# Substitutions in a minibinder against inorganic diphosphatase

The target was inorganic diphosphatase from Gammaproteobacteria, the enzyme that hydrolyses pyrophosphate, though the sequence used may represent only one domain. The site combined exposed β-strands with neighbouring helices rich in hydrophobic side chains.

Target sequence: MIRCRPVGVLKMTDESGEDAKLVAVPHTKLSKEYDHINDVNDLPELLKAQITHFFEHYKDLEKGKWVKVDGWDNAEAAKAEIVASFERAKQK

Starting 64-residue minibinder: DEEDEDELTVPLSGFGKMEEIKKELVASLKGDTLILSPKSKKSKVKISELFVLNGILIIQFKNQ

A model of the two together, with the target as the first chain:
């Protein structure tokens, strides 16, 4: 069991349409190293750049696949996306 | 049955390599805390992708 806190969402578009990656930090019970990170602007800029670069290029060697990263959004948007995802799962 | 295995062993400091966690996980939400587990009795959303970079979790829910 892994407990984490959502702090942001990375929005992107790929060959299948719009996509979102939830970005979370470990809960204080798992690690206290992230207790000061509560929103997207608390994430180190180098870390955000690494995540962005990874998703922009991780499909580069796959034929017919691509990713365009649209940008970062804050913890409130991330929580809203999580709630929306849970609501969609309940209706099935 | 009491102890779930936490397989998150990626270094928590410094700049590291993005790693994909190939593990069957579901998510549940308790307050502002997202809980990733192999199984649970509550309503669950399956996770299609999980990546870790320096302890930061990047999560995509199935059918997002």
């Amino acid at each position: 069991m892994i407990r984490c806190r959502p702090v942001g969402v990375l929005k992107m578009t790929d060959e299948s349409g719009e996509d979102a990656k939830l970005v979370a930090v470990p809960h204080t019970k798992l690690s206290k190293e992230y207790d000061h990170i509560n929103d997207v602007n608390d994430l180190p800029e180098l870390l955000k750049a690494q995540i962005t670069h990874f998703f922009e290029h991780y499909k580069d060697l796959e034929k017919g696949k691509w990713v365009k990263v649209d940008g970062w959004d804050n913890a409130e948007a991330a929580k809203a996306e999580i709630v929306a995802s849970f609501e969609r799962a309940k209706q099935k | 049955d009491e102890e779930d295995e936490d397989e998150l062993t990626v270094p928590l400091s410094g700049f590291g390599k993005m790693e994909e966690i190939k593990k069957e996980l579901v998510a549940s939400l308790k307050g502002d805390t997202l809980i990733l587990s192999p199984k649970s009795k509550k309503s669950k959303v399956k996770i299609s992708e999980l990546f870790v970079l320096n302890g930061i979790l990047i999560i995509q829910f199935k059918n997002q």

In the starting model, the binder's third strand paired with target Ile2 and Cys4, and its fifth with target Leu22 and Ala24. All structures and outcomes here came from structure prediction rather than measurement, and real binding may differ.

## I58F

The I58F mutant was expected to be a stronger binder than the starting design. On the binder's fifth strand, Ile58 had rested against target Lys21, Ile51 and Phe55. Phenylalanine kept those partners and also reached Val23 and Trp72, suggesting that the ring filled more of the hydrophobic space between the target's sheet and helix. Binder Ile56 lost some packing, but the mutant became the working design.

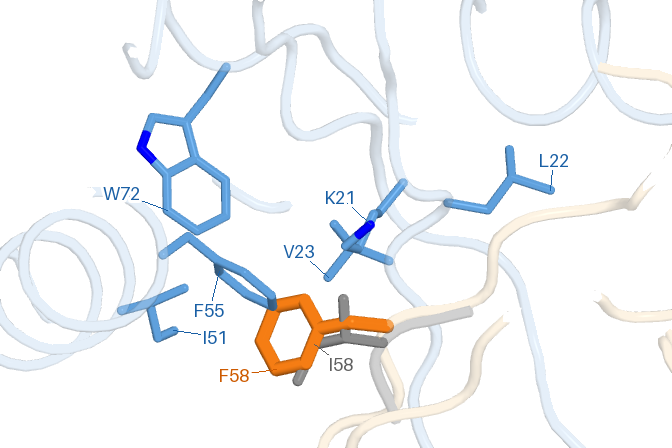
I58F, with the old side chain in gray, the new one in orange, and target residues including Val23, Ile51, Phe55 and Trp72 in blue. Here and below, any dashes link polar atoms that lie close in one sampled model; the text goes by what most predictions agree on, which may be fewer bonds.

## I35T

I35T, on the third strand, was predicted to be neutral and was not kept. Threonine lay against target Met1 as isoleucine had, so a smaller, more polar β-branched residue apparently sufficed.

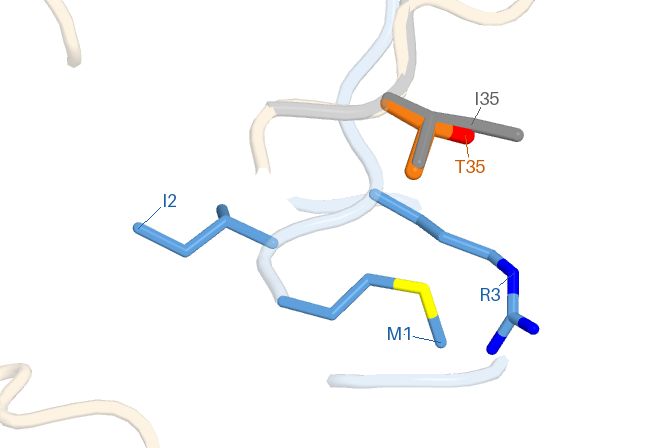
I35T beside target Met1, Ile2 and Arg3.

## V45I

The loop substitution V45I made no appreciable difference to predicted binding. Valine touched target Phe86, and isoleucine extended that contact to Ser85 and Ala89. Binder Asn63 meanwhile lost its packing against target Ser85, which may have cancelled the gain. Valine stayed.

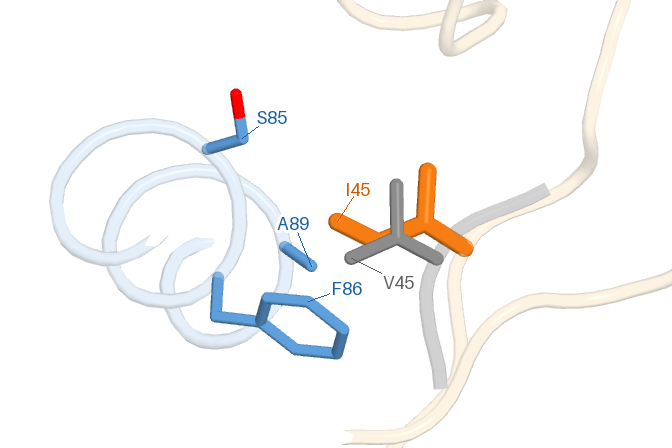
V45I with target Ser85, Phe86 and Ala89.

## T9E and L25V

Together, T9E and L25V were predicted to be deleterious and were dropped. Neither loop position had a consistent target contact before or after. Elsewhere, binder Met18 lost target Phe54 and Phe55 while binder Leu53 picked them up. That hinted at an indirect rearrangement, but neither substitution could be singled out.

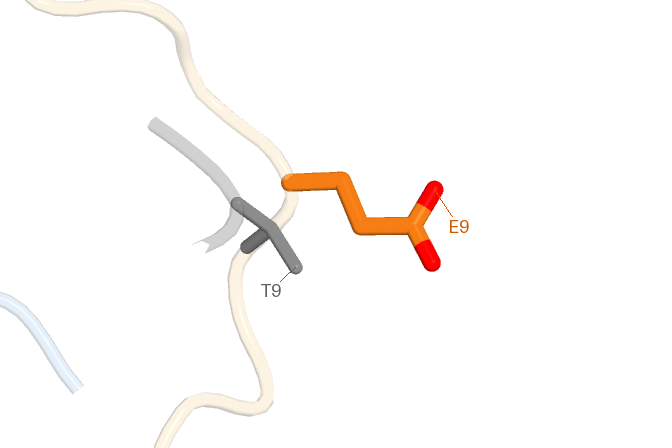
T9E, with no target residue near enough to draw.

## L12F and F61G

The mutant carrying L12F and F61G was expected to be a weaker binder and was discarded. Binder Leu12, in a loop, had only grazed the target, whereas phenylalanine settled against target Tyr34 and Leu47. On the fifth strand, glycine gave up the contacts of Phe61 with target Leu22, Ile82, Ser85 and Phe86. Uncovering that largely hydrophobic patch was a plausible cost, although neither change was tested alone.

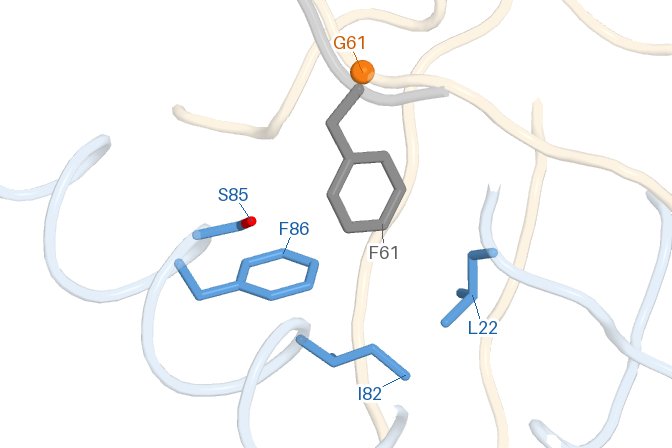
F61G facing target Leu22, Ile82, Ser85 and Phe86.

## F61L

F61L came out neutral in the prediction. Leucine held on to target Leu22 but lost the helix residues Ile82, Ser85 and Phe86. The aromatic ring therefore seemed dispensable when a nonpolar side chain remained against the target strand. The working design kept Phe61.

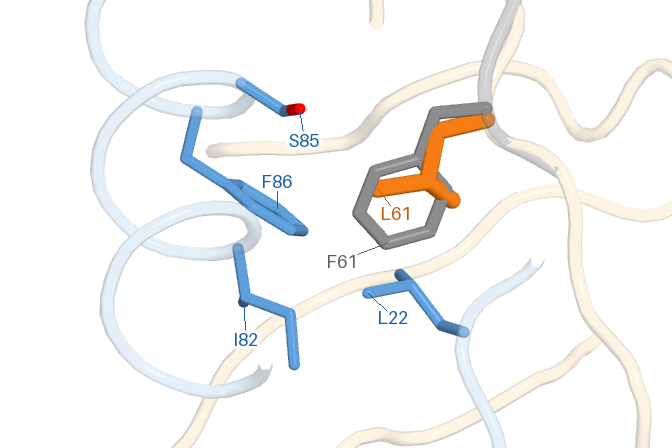
F61L among target Leu22, Ile82, Ser85 and Phe86.

## L12A

Trimming a loop side chain with L12A left predicted binding about the same. Alanine lost leucine's glancing contacts with target Pro26 and Tyr34, which had presumably contributed little. It was not carried forward.

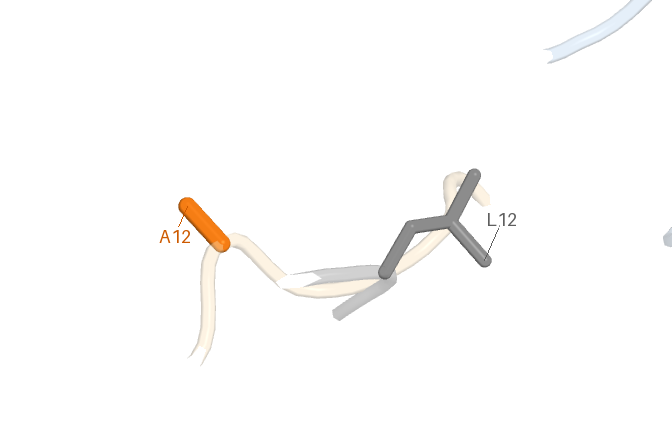
L12A, with the old binder superimposed on the new pose and no target residue close enough to show.

## F61Y

F61Y was predicted to be strongly deleterious and was rejected. Tyrosine retained target Ser85 but lost Leu22, Ile82 and Phe86, and nearby binder Asn63 lost its hydrogen bonds to target Ser85 and Arg88. Since both phenylalanine and leucine were tolerated, the likely problem was the hydroxyl, which added length and polarity at a nonpolar patch.

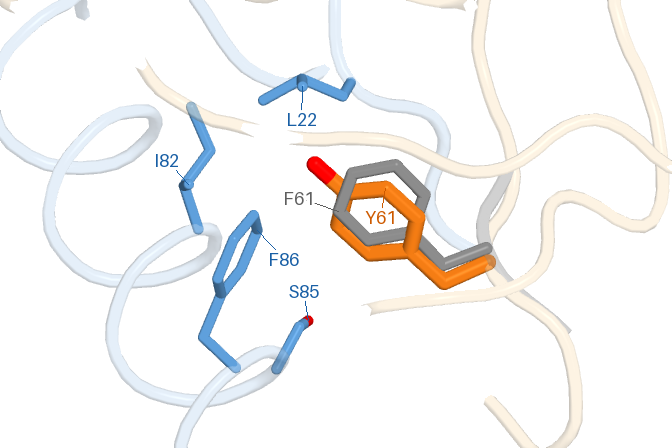
F61Y alongside target Leu22, Ile82, Ser85 and Phe86.

## E7D

The E7D mutant was expected to bind about as well as the working design. In the binder's helix, Glu7 had only brushed target Met1. Aspartate preserved the charge and lost that marginal contact at no evident cost. Glutamate was retained.

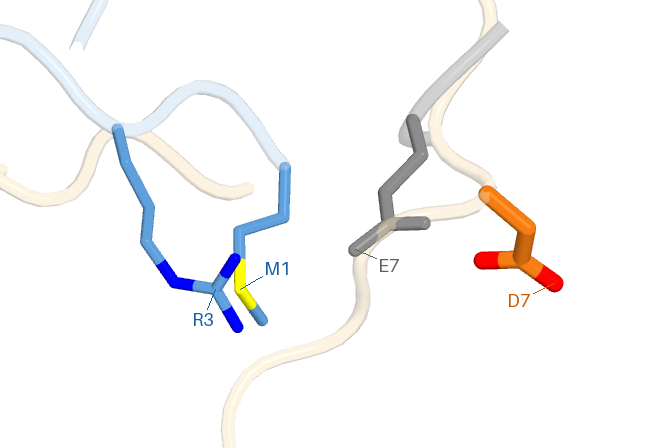
E7D near target Met1 and Arg3.

## V10N and K46P

Combining V10N and K46P was predicted to be beneficial, and both loop substitutions joined I58F in the working design. Binder Val10 had packed against target Ile2, whereas asparagine only skimmed target Glu33. Position 46 made no lasting contact in either form. Elsewhere, binder Glu49 gained a hydrogen bond to target Tyr58, while binder Leu57 and Phe58 lost target Pro26 and Trp72, respectively.

These contacts did not explain the improvement, as the same hydrogen bond had appeared in neutral mutants. Proline may have stiffened the loop leading into the fourth strand, but the contributions of the two substitutions were not separated.

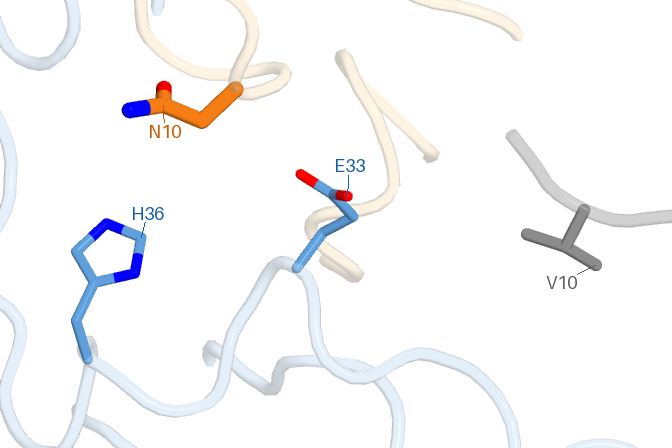
V10N near target Glu33 and His36, with the old binder overlaid on the new pose.

## T33F and N63T

A weaker binder was expected from T33F with N63T, and neither was kept. On the third strand, phenylalanine maintained threonine's contact with target His27 and exchanged Arg3 for Arg5. In the binder's terminal loop, Asn63 had hydrogen-bonded to target Ser85 and Arg88, while threonine merely grazed Arg88. Losing those bonds could have loosened the end of the chain, though the bulky ring at position 33 might also have mattered.

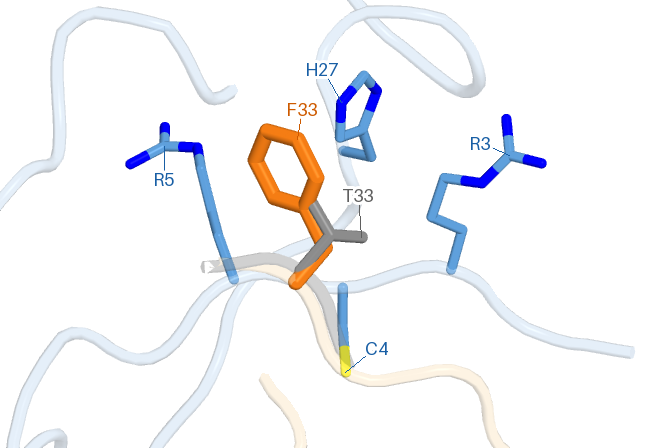
T33F with target Arg3, Cys4, Arg5 and His27.

## Q60K

Q60K, on the fifth strand, was predicted to be neutral. Glutamine's hydrogen bonds to target Asp19 and Lys21 gave way to a salt bridge with Asp19. This looked like an even trade, since a positive charge suits the aspartate but not the neighbouring lysine. The binder kept Gln60.

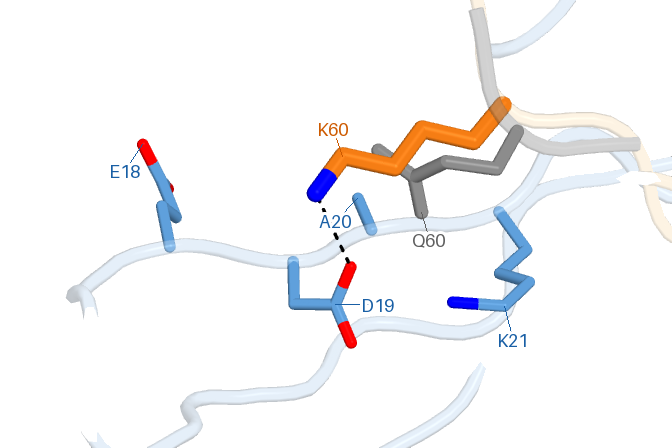
Q60K beside target Glu18, Asp19, Ala20 and Lys21.

## V45I and F51Y

Pairing V45I with F51Y had no clear effect on predicted binding, so the working design stood. Binder Ile45 added target Ser85 to the existing Phe86 contact. On the fourth strand, Tyr51 lost target Lys21 but stayed against Phe54, Phe55 and Tyr58. This aromatic cluster apparently accommodated a hydroxyl more easily than the patch around binder position 61.

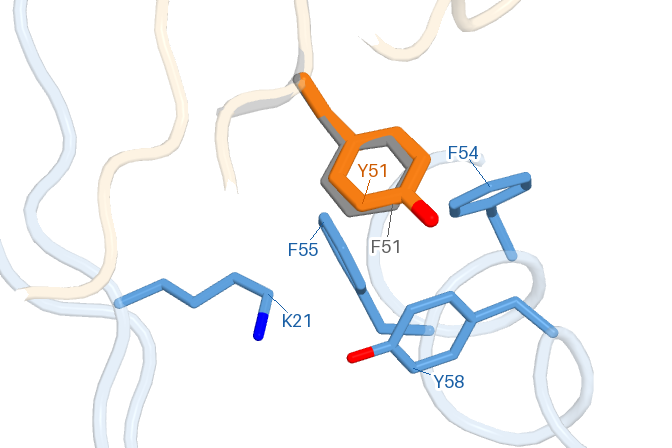
F51Y against target Lys21, Phe54, Phe55 and Tyr58.

## F15K and F51Y

The F15K and F51Y mutant was also predicted to be neutral and was set aside. Binder Tyr51 behaved as before, while lysine in the loop abandoned the packing of Phe15 against target Leu46 and Gln50. That loop contact seemed expendable, at least alongside F51Y.

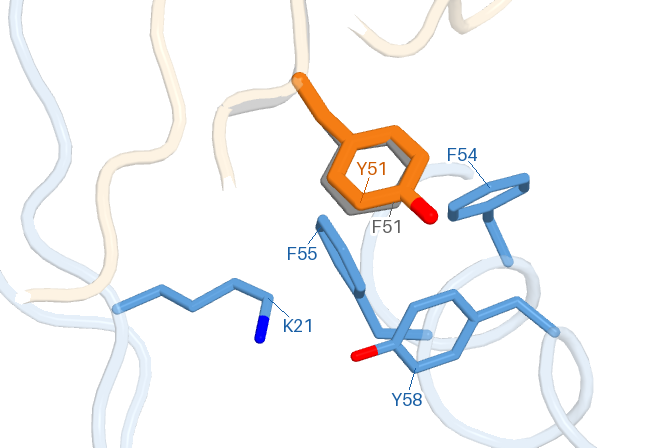
F51Y in the F15K and F51Y mutant, with target Lys21, Phe54, Phe55 and Tyr58.

## S13R

With S13R, expected binding was essentially unchanged. Neither serine nor arginine engaged the target steadily from this loop, so the added charge had no lasting partner there. Serine remained.

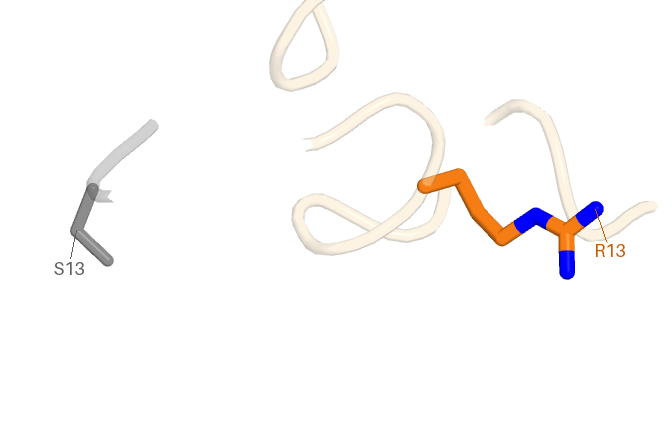
S13R, with the old binder placed on the new pose and no target residue within drawing range.

## V45I

Made in the working design that now included V10N and K46P, V45I was again predicted to be neutral and was not adopted. Isoleucine reached target Ser85 and Ala89 as well as Phe86, but binder Phe61 and Asn63 lost packing against the same helix. The extra carbon seemed to redistribute contact without improving the fit.

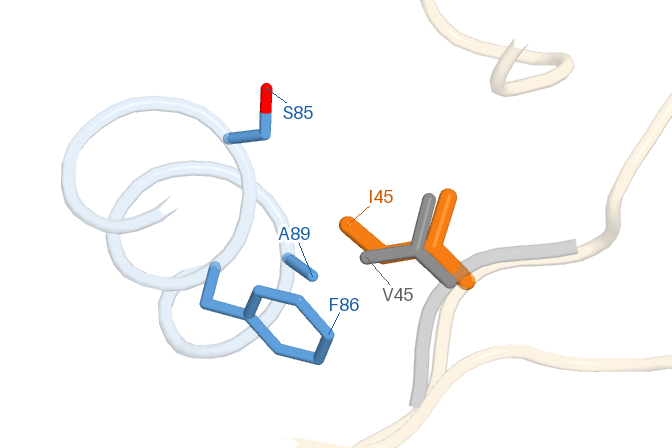
V45I next to target Ser85, Phe86 and Ala89.

## F58I

The reversion F58I was predicted to be neutral, and Phe58 stayed. Isoleucine kept the ring's contacts with target Val23, Ile51 and Phe55 and added Lys21. Phenylalanine's earlier advantage thus appeared to depend on the background. One possibility was that it had come from reaching target Trp72, a contact the working design had since lost.

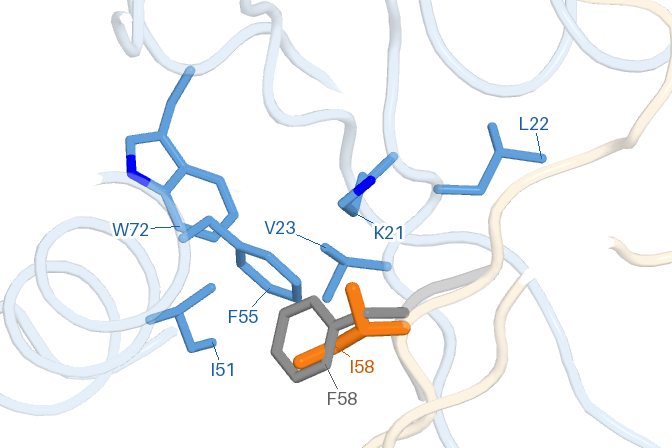
F58I among target Lys21, Val23, Ile51, Phe55 and Trp72.

## S28T and V45I

Neither stronger nor weaker binding was expected from S28T with V45I, and the pair was left out. On the second strand, threonine only brushed target Phe86, as serine had. Binder Ile45 again gained target Ser85 and Ala89 while binder Phe61 and Asn63 lost packing, consistent with the earlier trade.

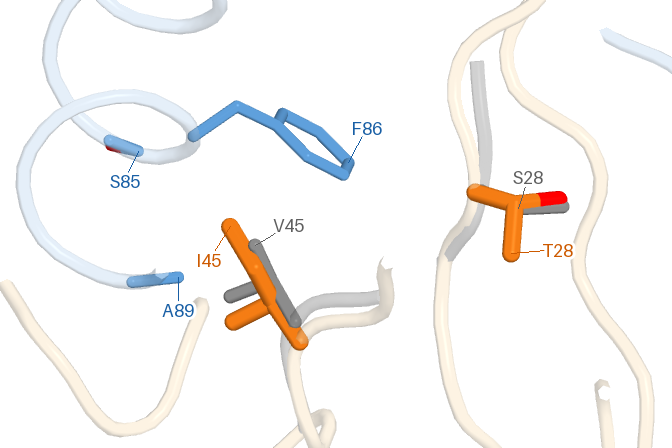
V45I and S28T with target Ser85, Phe86 and Ala89.

## A27R

The A27R mutant was expected to be a much weaker binder and was rejected. On the second strand, alanine had scarcely reached target Phe86. Arginine lay against target Ile82 and Phe86 and hydrogen-bonded to Ser85 and the Ile82 backbone. However, binder Leu34 lost target Phe86, and binder Met18 lost target Ile51 and Phe55. Fitting a long, charged side chain against this hydrophobic face probably disturbed more than the new bonds repaid.

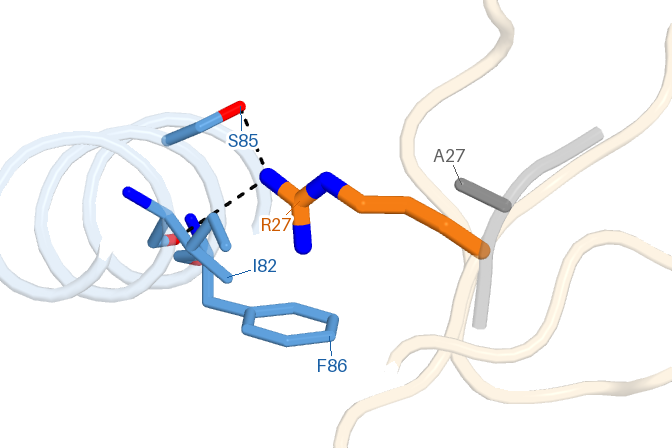
A27R against target Ile82, Ser85 and Phe86.

## The design with V10N, K46P and I58F

The best design overall carried V10N, K46P and I58F. It was expected to be a much stronger binder than the starting design, and its interface was modelled with confidence.

Final sequence: DEEDEDELTNPLSGFGKMEEIKKELVASLKGDTLILSPKSKKSKVPISELFVLNGILFIQFKNQ

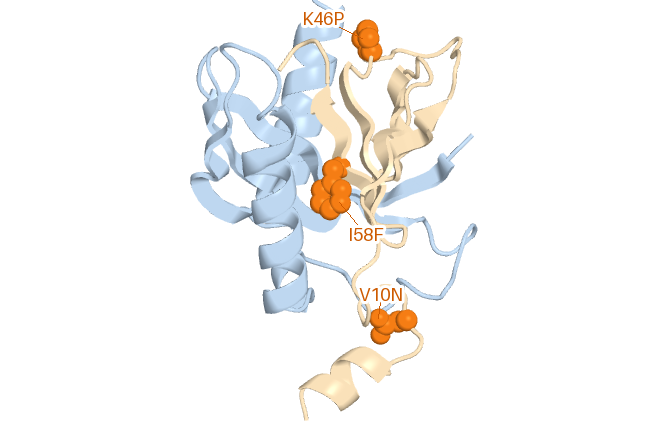
The whole final complex, with the target in pale blue, the binder in pale orange, and the side chains from V10N, K46P and I58F as orange spheres.

## What the target wanted from a binder

The predictions favored backbone pairing supported by hydrophobic packing. Binder Leu34 and Leu36 paired with target Cys4 and Ile2, and binder Leu57 and Ile59 with target Ala24 and Leu22. At the polar margins, binder Glu49 engaged target Lys21 and Tyr58, Gln60 engaged target Asp19 and Lys21, and Asn63 engaged target Ser85 and Arg88.

Binder Met18, Phe51 and Phe58 covered the target helix bearing Ile51, Phe54 and Phe55. Position 58 suited a bulky nonpolar residue, with phenylalanine matching or beating isoleucine depending on the background, and position 51 accepted phenylalanine or tyrosine. Binder Leu29, Leu34, Val45 and Phe61 covered the patch around target Ile82 and Phe86, where position 45 took valine or isoleucine and position 61 took phenylalanine or leucine. In the binder's loops, Asn10 and Pro46 were favored as a pair.

The clearest choices to avoid were tyrosine at binder position 61 and arginine in place of the small Ala27, followed by the pairs T9E with L25V, L12F with F61G, and T33F with N63T. Around target Ile82 and Phe86 in particular, the predictions favored nonpolar side chains that preserved the existing packing over larger, more polar replacements.